# Antibody mutations against ribosomal protein bL25

The target is large ribosomal subunit protein bL25 (rplY) from Marinomonas sp.

Target sequence: MSLSINAVARTQEGKGASRRLRNEGLVPAVIYGGETAPVSISFKDNELLKAVGTPGFLTGLVEVTVEGKTEQVLVKALQRHPSTGAVMHMDLQRAQADKAITTRVPLSFINAAQSEGVSKQGGRLTVESKLAEVRCLPANLPEVLTVDVIKGQLDQIFHLSDVILPEGVELVSLLKGEDHDQPIARIGKSKR

Starting antibody Fv, numbered sequentially along each chain: VH: QVQLVQSGAEVKKPGASVKLSCKASGYTFTKYYINWVRQAPGKGLEWIARINPNSGKTYYNEKFKGRATLTADKSTSTAYMQLSSLRSEDTAVYFCARETYTYDSSGYPEYFDYWGQGTTVTVSS VL: DIVMTQSPSSLSASVGDRVTITCKASQDISSYVAWYQQKPGKAPKALIYAASSLQSGVPDRFTGSGSGTDFTLTISSLQPEDFADYFCQQSYDTPYTFGGGTKVEIK

Predicted structure:
Amino acid sequence: MSLSINAVARTQEGKGASRRLRNEGLVPAVIYGGETAPVSISFKDNELLKAVGTPGFLTGLVEVTVEGKTEQVLVKALQRHPSTGAVMHMDLQRAQADKAITTRVPLSFINAAQSEGVSKQGGRLTVESKLAEVRCLPANLPEVLTVDVIKGQLDQIFHLSDVILPEGVELVSLLKGEDHDQPIARIGKSKR
Amino acid sequence: QVQLVQSGAEVKKPGASVKLSCKASGYTFTKYYINWVRQAPGKGLEWIARINPNSGKTYYNEKFKGRATLTADKSTSTAYMQLSSLRSEDTAVYFCARETYTYDSSGYPEYFDYWGQGTTVTVSS
Amino acid sequence: DIVMTQSPSSLSASVGDRVTITCKASQDISSYVAWYQQKPGKAPKALIYAASSLQSGVPDRFTGSGSGTDFTLTISSLQPEDFADYFCQQSYDTPYTFGGGTKVEIK
Repeated sequence: MSLSINAVARTQEGKGASRRLRNEGLVPAVIYGGETAPVSISFKDNELLKAVGTPGFLTGLVEVTVEGKTEQVLVKALQRHPSTGAVMHMDLQRAQADKAITTRVPLSFINAAQSEGVSKQGGRLTVESKLAEVRCLPANLPEVLTVDVIKGQLDQIFHLSDVILPEGVELVSLLKGEDHDQPIARIGKSKR
Repeated sequence: QVQLVQSGAEVKKPGASVKLSCKASGYTFTKYYINWVRQAPGKGLEWIARINPNSGKTYYNEKFKGRATLTADKSTSTAYMQLSSLRSEDTAVYFCARETYTYDSSGYPEYFDYWGQGTTVTVSS
Repeated sequence: DIVMTQSPSSLSASVGDRVTITCKASQDISSYVAWYQQKPGKAPKALIYAASSLQSGVPDRFTGSGSGTDFTLTISSLQPEDFADYFCQQSYDTPYTFGGGTKVEIK
């Protein structure tokens, strides 16, 4: 199920135009990538605030409708005001059904409490990476990737190669070889 | 301060071999990968290979596989690249560079944060 | 192999000018782009990593941007020490590949 939001095309660009848009309750954004030229758009601040708060908006595929035309996009960058947290600008990348995308997907570590390392050996799971970068076709983009640590021992380090991968999903770090098998979690001694 | 110091210039004939060195200091040598990159006169940069100095594991650009050999000596904190069957096209400046990725932490997305000064290899008949 | 197409190949500029250099990757490489400066007879020096992160010790007049396939390096106010060659590099997949370079010359 796709998340969706409406946007309007804009011809006003540059820092002065962006400031004027925000004063009117609009958030500037750019849709780029694919075979077509970048398109400058804006979102209504209230609609964008609701969308950003929706699970999956910042990490999954989003349908953006501009003047009756719908595009699938990924949120690639988001700028927030440092003191208020208000969204100032967004970069959106077009996703085409027949072209692989690269994006970050949440990691879920399961069964740590039942592992021998935690339950019997006085260990505690420390998560070092909460996201993993994947390459896949848009239709194969998972909402989450699972790491099952049930067999974990004290002092064990879990790596990207321990991630359970759905069909059609690759880990970007591992494209460069098995020596780029980044650590993502470890069972270490509890600090007392 | 991190420093990579490379061996001096070499002049070789076609068909010979050369072995270049890259001595690291100012950091834990075995924690970072060493890459080799060359630059022919007036040309861009070309990646040759990398080595994990801790394990000795190597990865080569297919263009150089079979001719380039990377090794590392932990006791001297020195990486080596041997290039065999030299041709005139191998005339270049050869750099070693430290990759930011480490096997026990992240330096991701990786890049080359420190470079050696380069070693000029000239292959002429 | 991932091709990094860098433009322009050379440019002439004056001190104080704003300079923009672009790289286009032959496929989506996310933010796996670094930018290097190289002066004649010297090794490259890292300026930008992860497409937009400034390397320690590099002046903030250097900025990087982009994600996916299109990347830029901008020098907001060119200084005399900035006349050099500039290269982008991808680290998304091996072999690591570099752009063809941009020579920034004094006008």

All structures and binding effects here are computed by a model rather than measured.

## Around the target loop at D179 and H180

Q: What do heavy Y101N, heavy E110Y and light S30D do to the starting design?

A: Predicted affinity is far lower, so the start remains the working design. Heavy Y101 lies against target H180 and Q182, while heavy E110 forms a salt bridge with target K176 and hydrogen-bonds to H180. Light S30 hydrogen-bonds to target E133, which could repel an aspartate. Any of these changes could matter, but the mutant has no reliable pose.

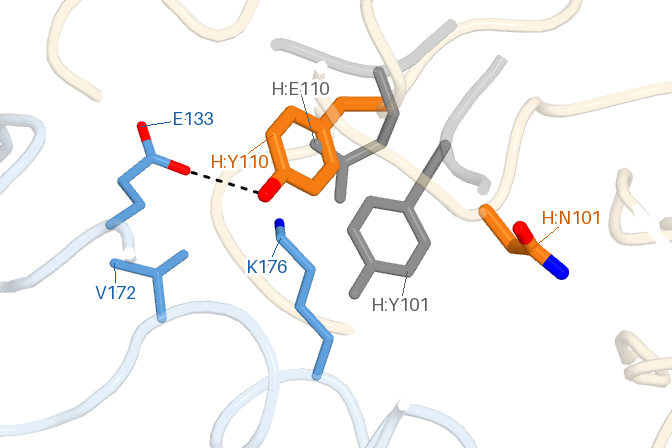
Heavy E110Y and Y101N near target E133, V172 and K176, with the old binder overlaid on the new pose (old side chains gray, new orange, target blue). In every panel, a dashed line is a polar contact in that particular model; the text counts only contacts that most of the models share.

Q: How do heavy R50E, K57N and Y103M fare?

A: They bring a large predicted loss and are discarded. Heavy R50 and K57 pair with target D179 and E178, respectively, and heavy Y103 grazes target P183. Removing positive charge beside this acidic loop plausibly hurts, though the new pose is uncertain.

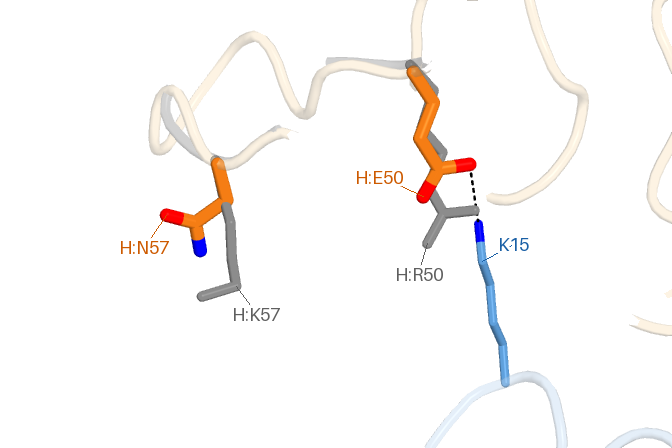
Heavy R50E and K57N with target K15, the old binder overlaid on the new pose.

Q: What follows from heavy N52Y, N54G and E99D?

A: The modelled interface improves slightly, and all three are kept. The shorter heavy D99 loses a hydrogen bond to target H180, heavy Y52 brushes target D179, and heavy position 54 still makes no lasting contact. Elsewhere, heavy Y101 and Y103 gain hydrogen bonds to the target backbone at D179 and D181, which may compensate.

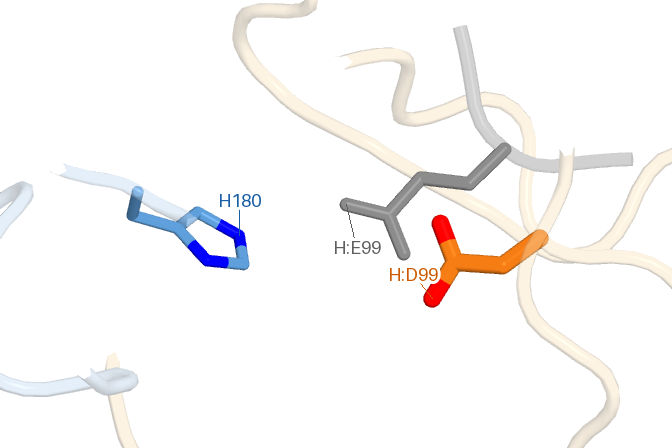
Heavy E99D with target H180.

Q: What happens with heavy Y33T, heavy E110Q and light D28Q?

A: This step is predicted to impair binding severely and is dropped. Threonine may not reach target D179 as heavy Y33 does, and glutamine lacks the charge that heavy E110 offers target K176. Light D28's hydrogen bonds to target Q93 and T102 are also at risk. Without a trustworthy pose, these remain inferences.

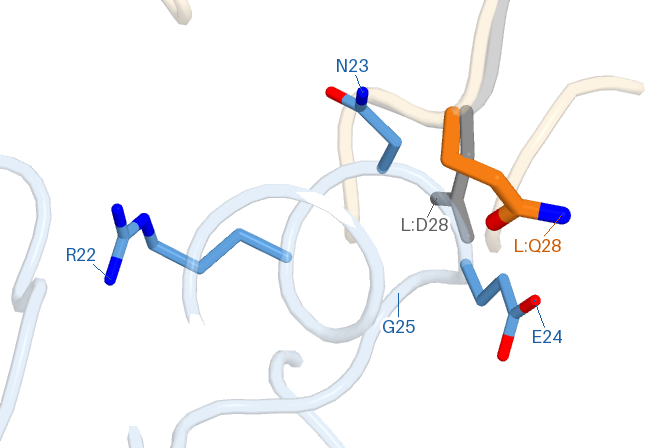
Light D28Q with target R22, N23, E24 and G25, the old binder overlaid on the new pose.

Q: How does the design respond to heavy R50H and Y103H?

A: The modelled interface deteriorates sharply, leaving no dependable pose, and neither is kept. Heavy R50 hydrogen-bonds to the backbone of target K176, while heavy Y103 bonds to target H159 and D181 and rests on P183. Histidine, shorter than both and mostly neutral, may fall short of these partners.

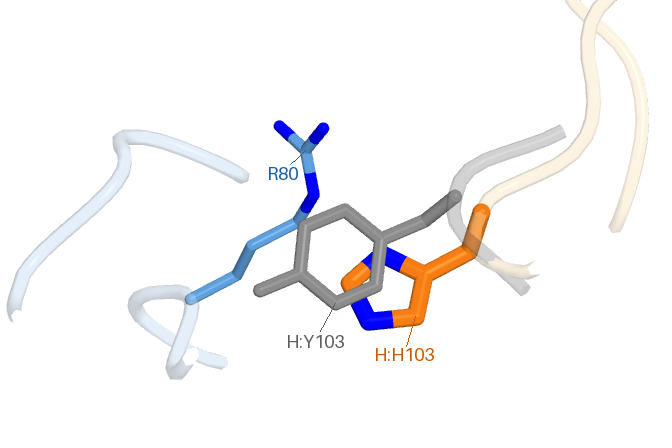
Heavy Y103H with target R80, the old binder overlaid on the new pose.

## The light chain and the target strands

Q: What is the effect of heavy Y52N and G54N with light Q27E and D93E?

A: Predicted affinity is higher, and this becomes the working design. Light Q27 only skims target R135, whereas both new glutamates form salt bridges with it. Light position 93 keeps its contact with target L175, and its extra length probably brings the charge within reach of R135. The restored heavy asparagines make no stable contacts, so charge pairing is the likelier explanation, although no mutation is isolated.

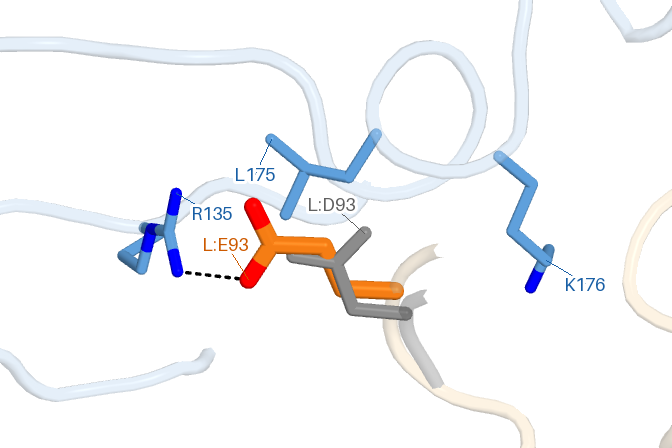
Light D93E with target R135, L175 and K176.

Q: What comes of heavy E110L with light D28Y and Y32K?

A: A large predicted loss leaves the working design unchanged. Leucine cannot reproduce heavy E110's hydrogen bond to target H180. Tyrosine may crowd light D28's site by target Q93, I101 and T102, and lysine removes the light Y32 ring from target E133. The pose is too uncertain to separate these effects.

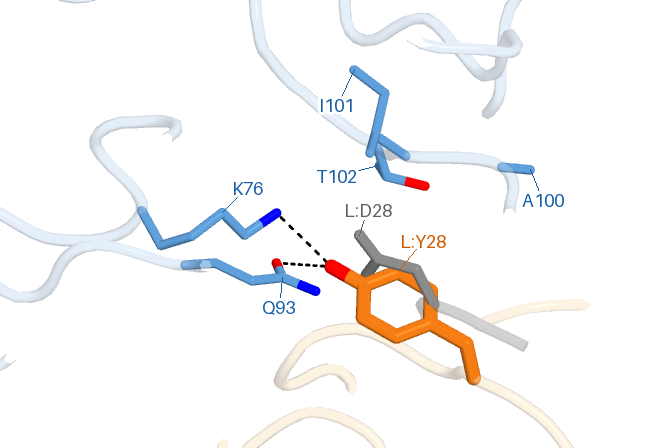
Light D28Y with target K76, Q93, A100, I101 and T102.

Q: How about heavy G107N with light Y92Q, E93Q and T94V?

A: The modelled interface deteriorates, so these are set aside. Light Q92 retains the hydrogen bond to target T102 but loses the ring's packing against R135 and L175. Neutral light Q93 gives up its salt bridge to target R135, and light V94 lacks the hydroxyl that bonds to the target L175 backbone. Heavy position 107 stays marginal, suggesting that the light-chain losses matter more.

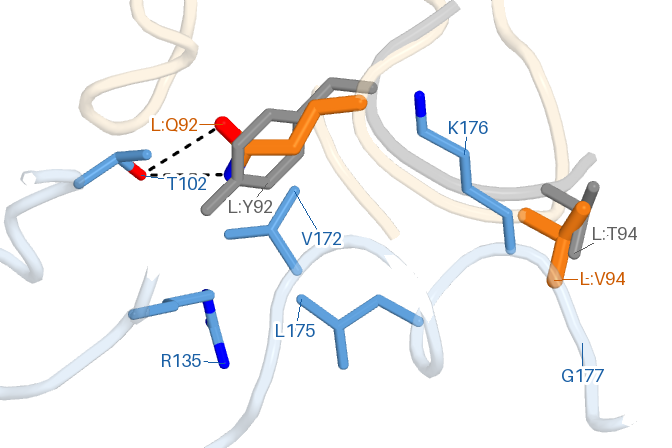
Light Y92Q and T94V with target T102, R135, V172, L175, K176 and G177.

Q: What do heavy Y101W, light E27Q and light Y92W do together?

A: Predicted affinity is much lower, and none is adopted. Glutamine forfeits light E27's salt bridge to target R135. Tryptophan adds bulk where heavy Y101 meets target H180 and Q182, and where light Y92 fits among target T102, R135, V172 and L175. Crowding is possible, but no reliable pose confirms it.

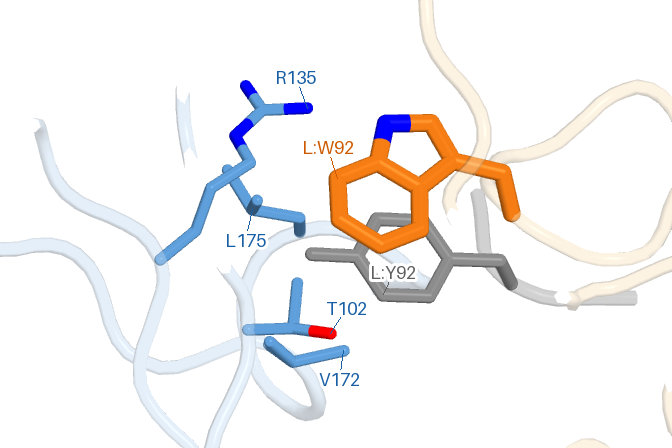
Light Y92W with target T102, R135, V172 and L175.

## Heavy CDR3 and its surroundings

Q: What results from heavy N52H and Y101W with light E27Q and S31N?

A: There is a slight predicted gain, and all four carry forward. Heavy W101 lies against target H180 and Q182, trading tyrosine's hydrogen bond for packing, and heavy S105 gains a bond to target Q182. Light Q27 loses the salt bridge, while heavy H52 and light N31 have no steady partners. Since heavy Y101W and light E27Q are tolerated here, light Y92W becomes the main suspect in the previous step.

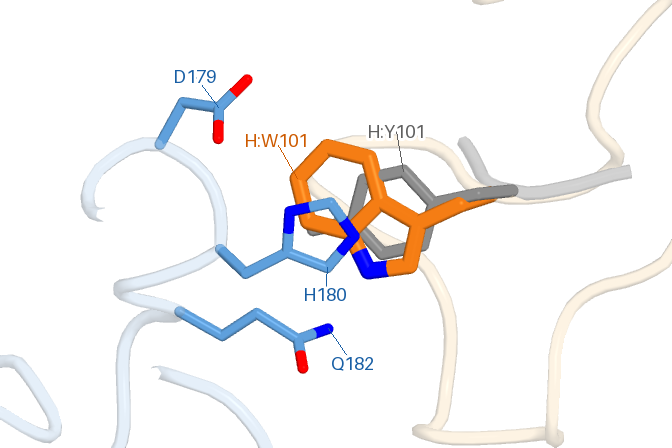
Heavy Y101W with target D179, H180 and Q182.

Q: How do heavy S105L, heavy G107Q and light Y32D fare?

A: Predicted affinity is about the same, and the working design stays. Heavy L105 loses serine's hydrogen bonds to target Q182, and heavy Q107 finds no lasting partner. Light D32 gains a salt bridge with target K176 but sits near the like-charged E133, so gains and losses may cancel.

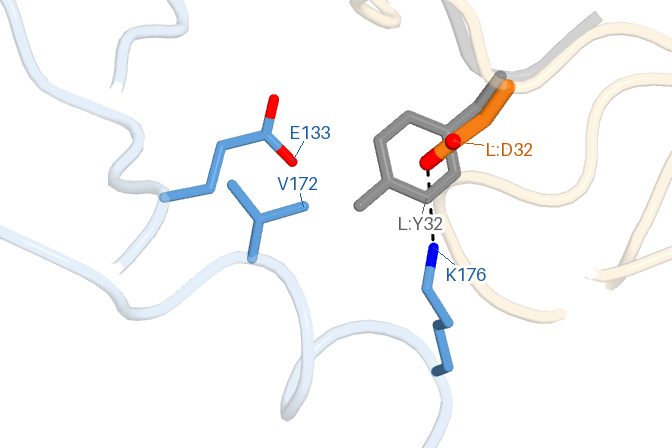
Light Y32D with target E133, V172 and K176.

Q: What happens with heavy H52N, S55T, D104E and S105P?

A: They are predicted to improve binding slightly and are retained. Heavy P105 exchanges hydrogen bonds to target Q182 for glancing contacts with S129, Q182 and P183. Heavy E104 just reaches target Q182, and heavy N52 and T55 make no steady contact. Proline may stiffen the loop, but the contacts do not clearly explain the gain.

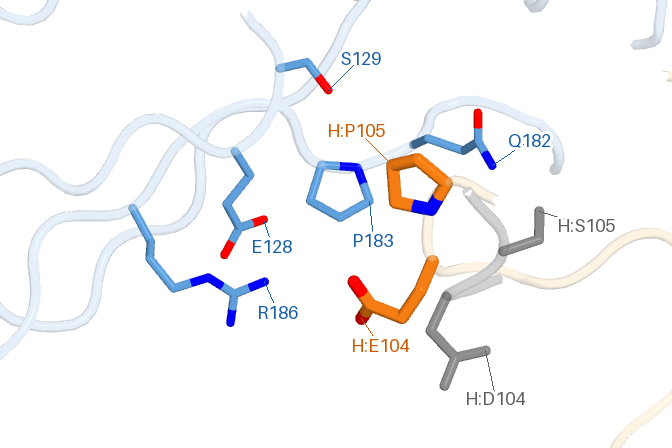
Heavy S105P and D104E with target E128, S129, Q182, P183 and R186.

Q: What follows from heavy T55S and E104N?

A: Predicted binding is essentially unchanged, and neither is kept. Heavy position 55 still lacks a stable partner and heavy 104 still only grazes target Q182, suggesting that its charge matters little.

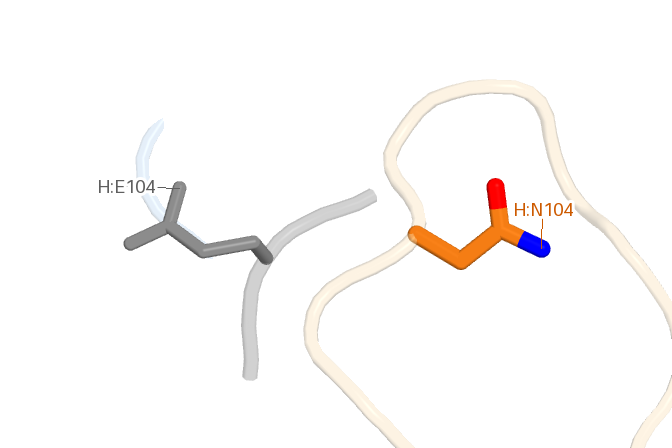
Heavy E104N, the old binder overlaid on the new pose, with no target residue close enough to draw.

Q: What does heavy W101L do alone?

A: Predicted affinity is lower, so tryptophan stays. Leucine loses the packing against target H180 and Q182. This single mutation suggests that a broad aromatic ring spans the site better than a smaller, branched side chain.

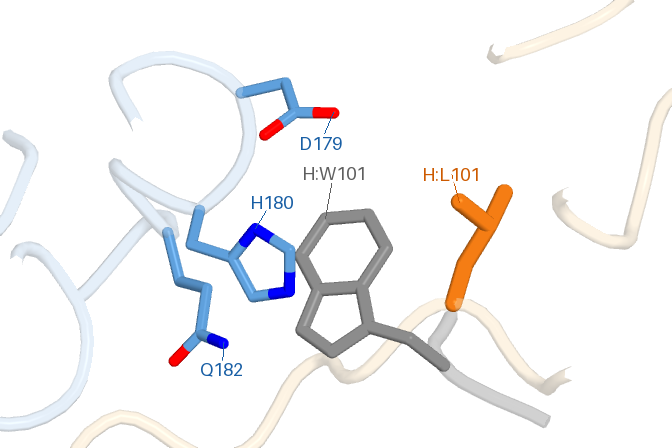
Heavy W101L with target D179, H180 and Q182.

## The whole interface

The best design carries heavy S55T, E99D, Y101W, D104E and S105P with light S31N and D93E. Its modelled interface is confidently placed and far better than the starting one.

Final sequence: VH: QVQLVQSGAEVKKPGASVKLSCKASGYTFTKYYINWVRQAPGKGLEWIARINPNTGKTYYNEKFKGRATLTADKSTSTAYMQLSSLRSEDTAVYFCARDTWTYEPSGYPEYFDYWGQGTTVTVSS VL: DIVMTQSPSSLSASVGDRVTITCKASQDISNYVAWYQQKPGKAPKALIYAASSLQSGVPDRFTGSGSGTDFTLTISSLQPEDFADYFCQQSYETPYTFGGGTKVEIK

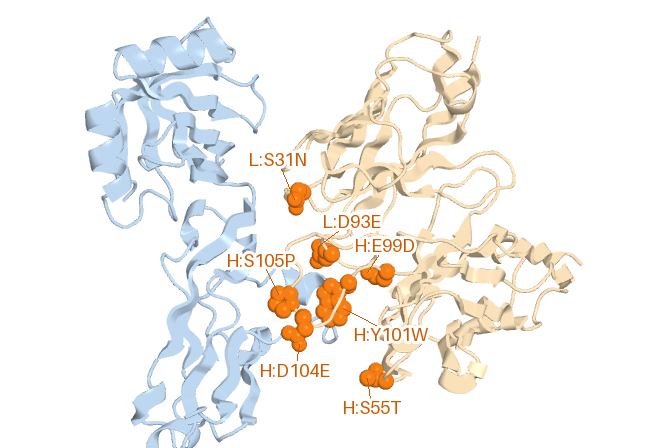
The final complex, target pale blue and binder pale orange, with side chains that differ from the start as orange spheres.

Along target K176 to Q182, the predictions favor an aromatic ring at heavy 101, heavy R50 and Y33 facing target D179, and heavy E110 facing target K176 and H180. At the target strands, they favor light D28 by target Q93 and T102, light Y92 among target T102, R135, V172 and L175, and light E93 paired with target R135. Heavy 52, 55 and 104 appear more tolerant.

The predictions argue against leucine at heavy 101 and against replacing heavy R50, heavy E110, light D28 or light Y92, although the evidence for those four comes only from combined mutations.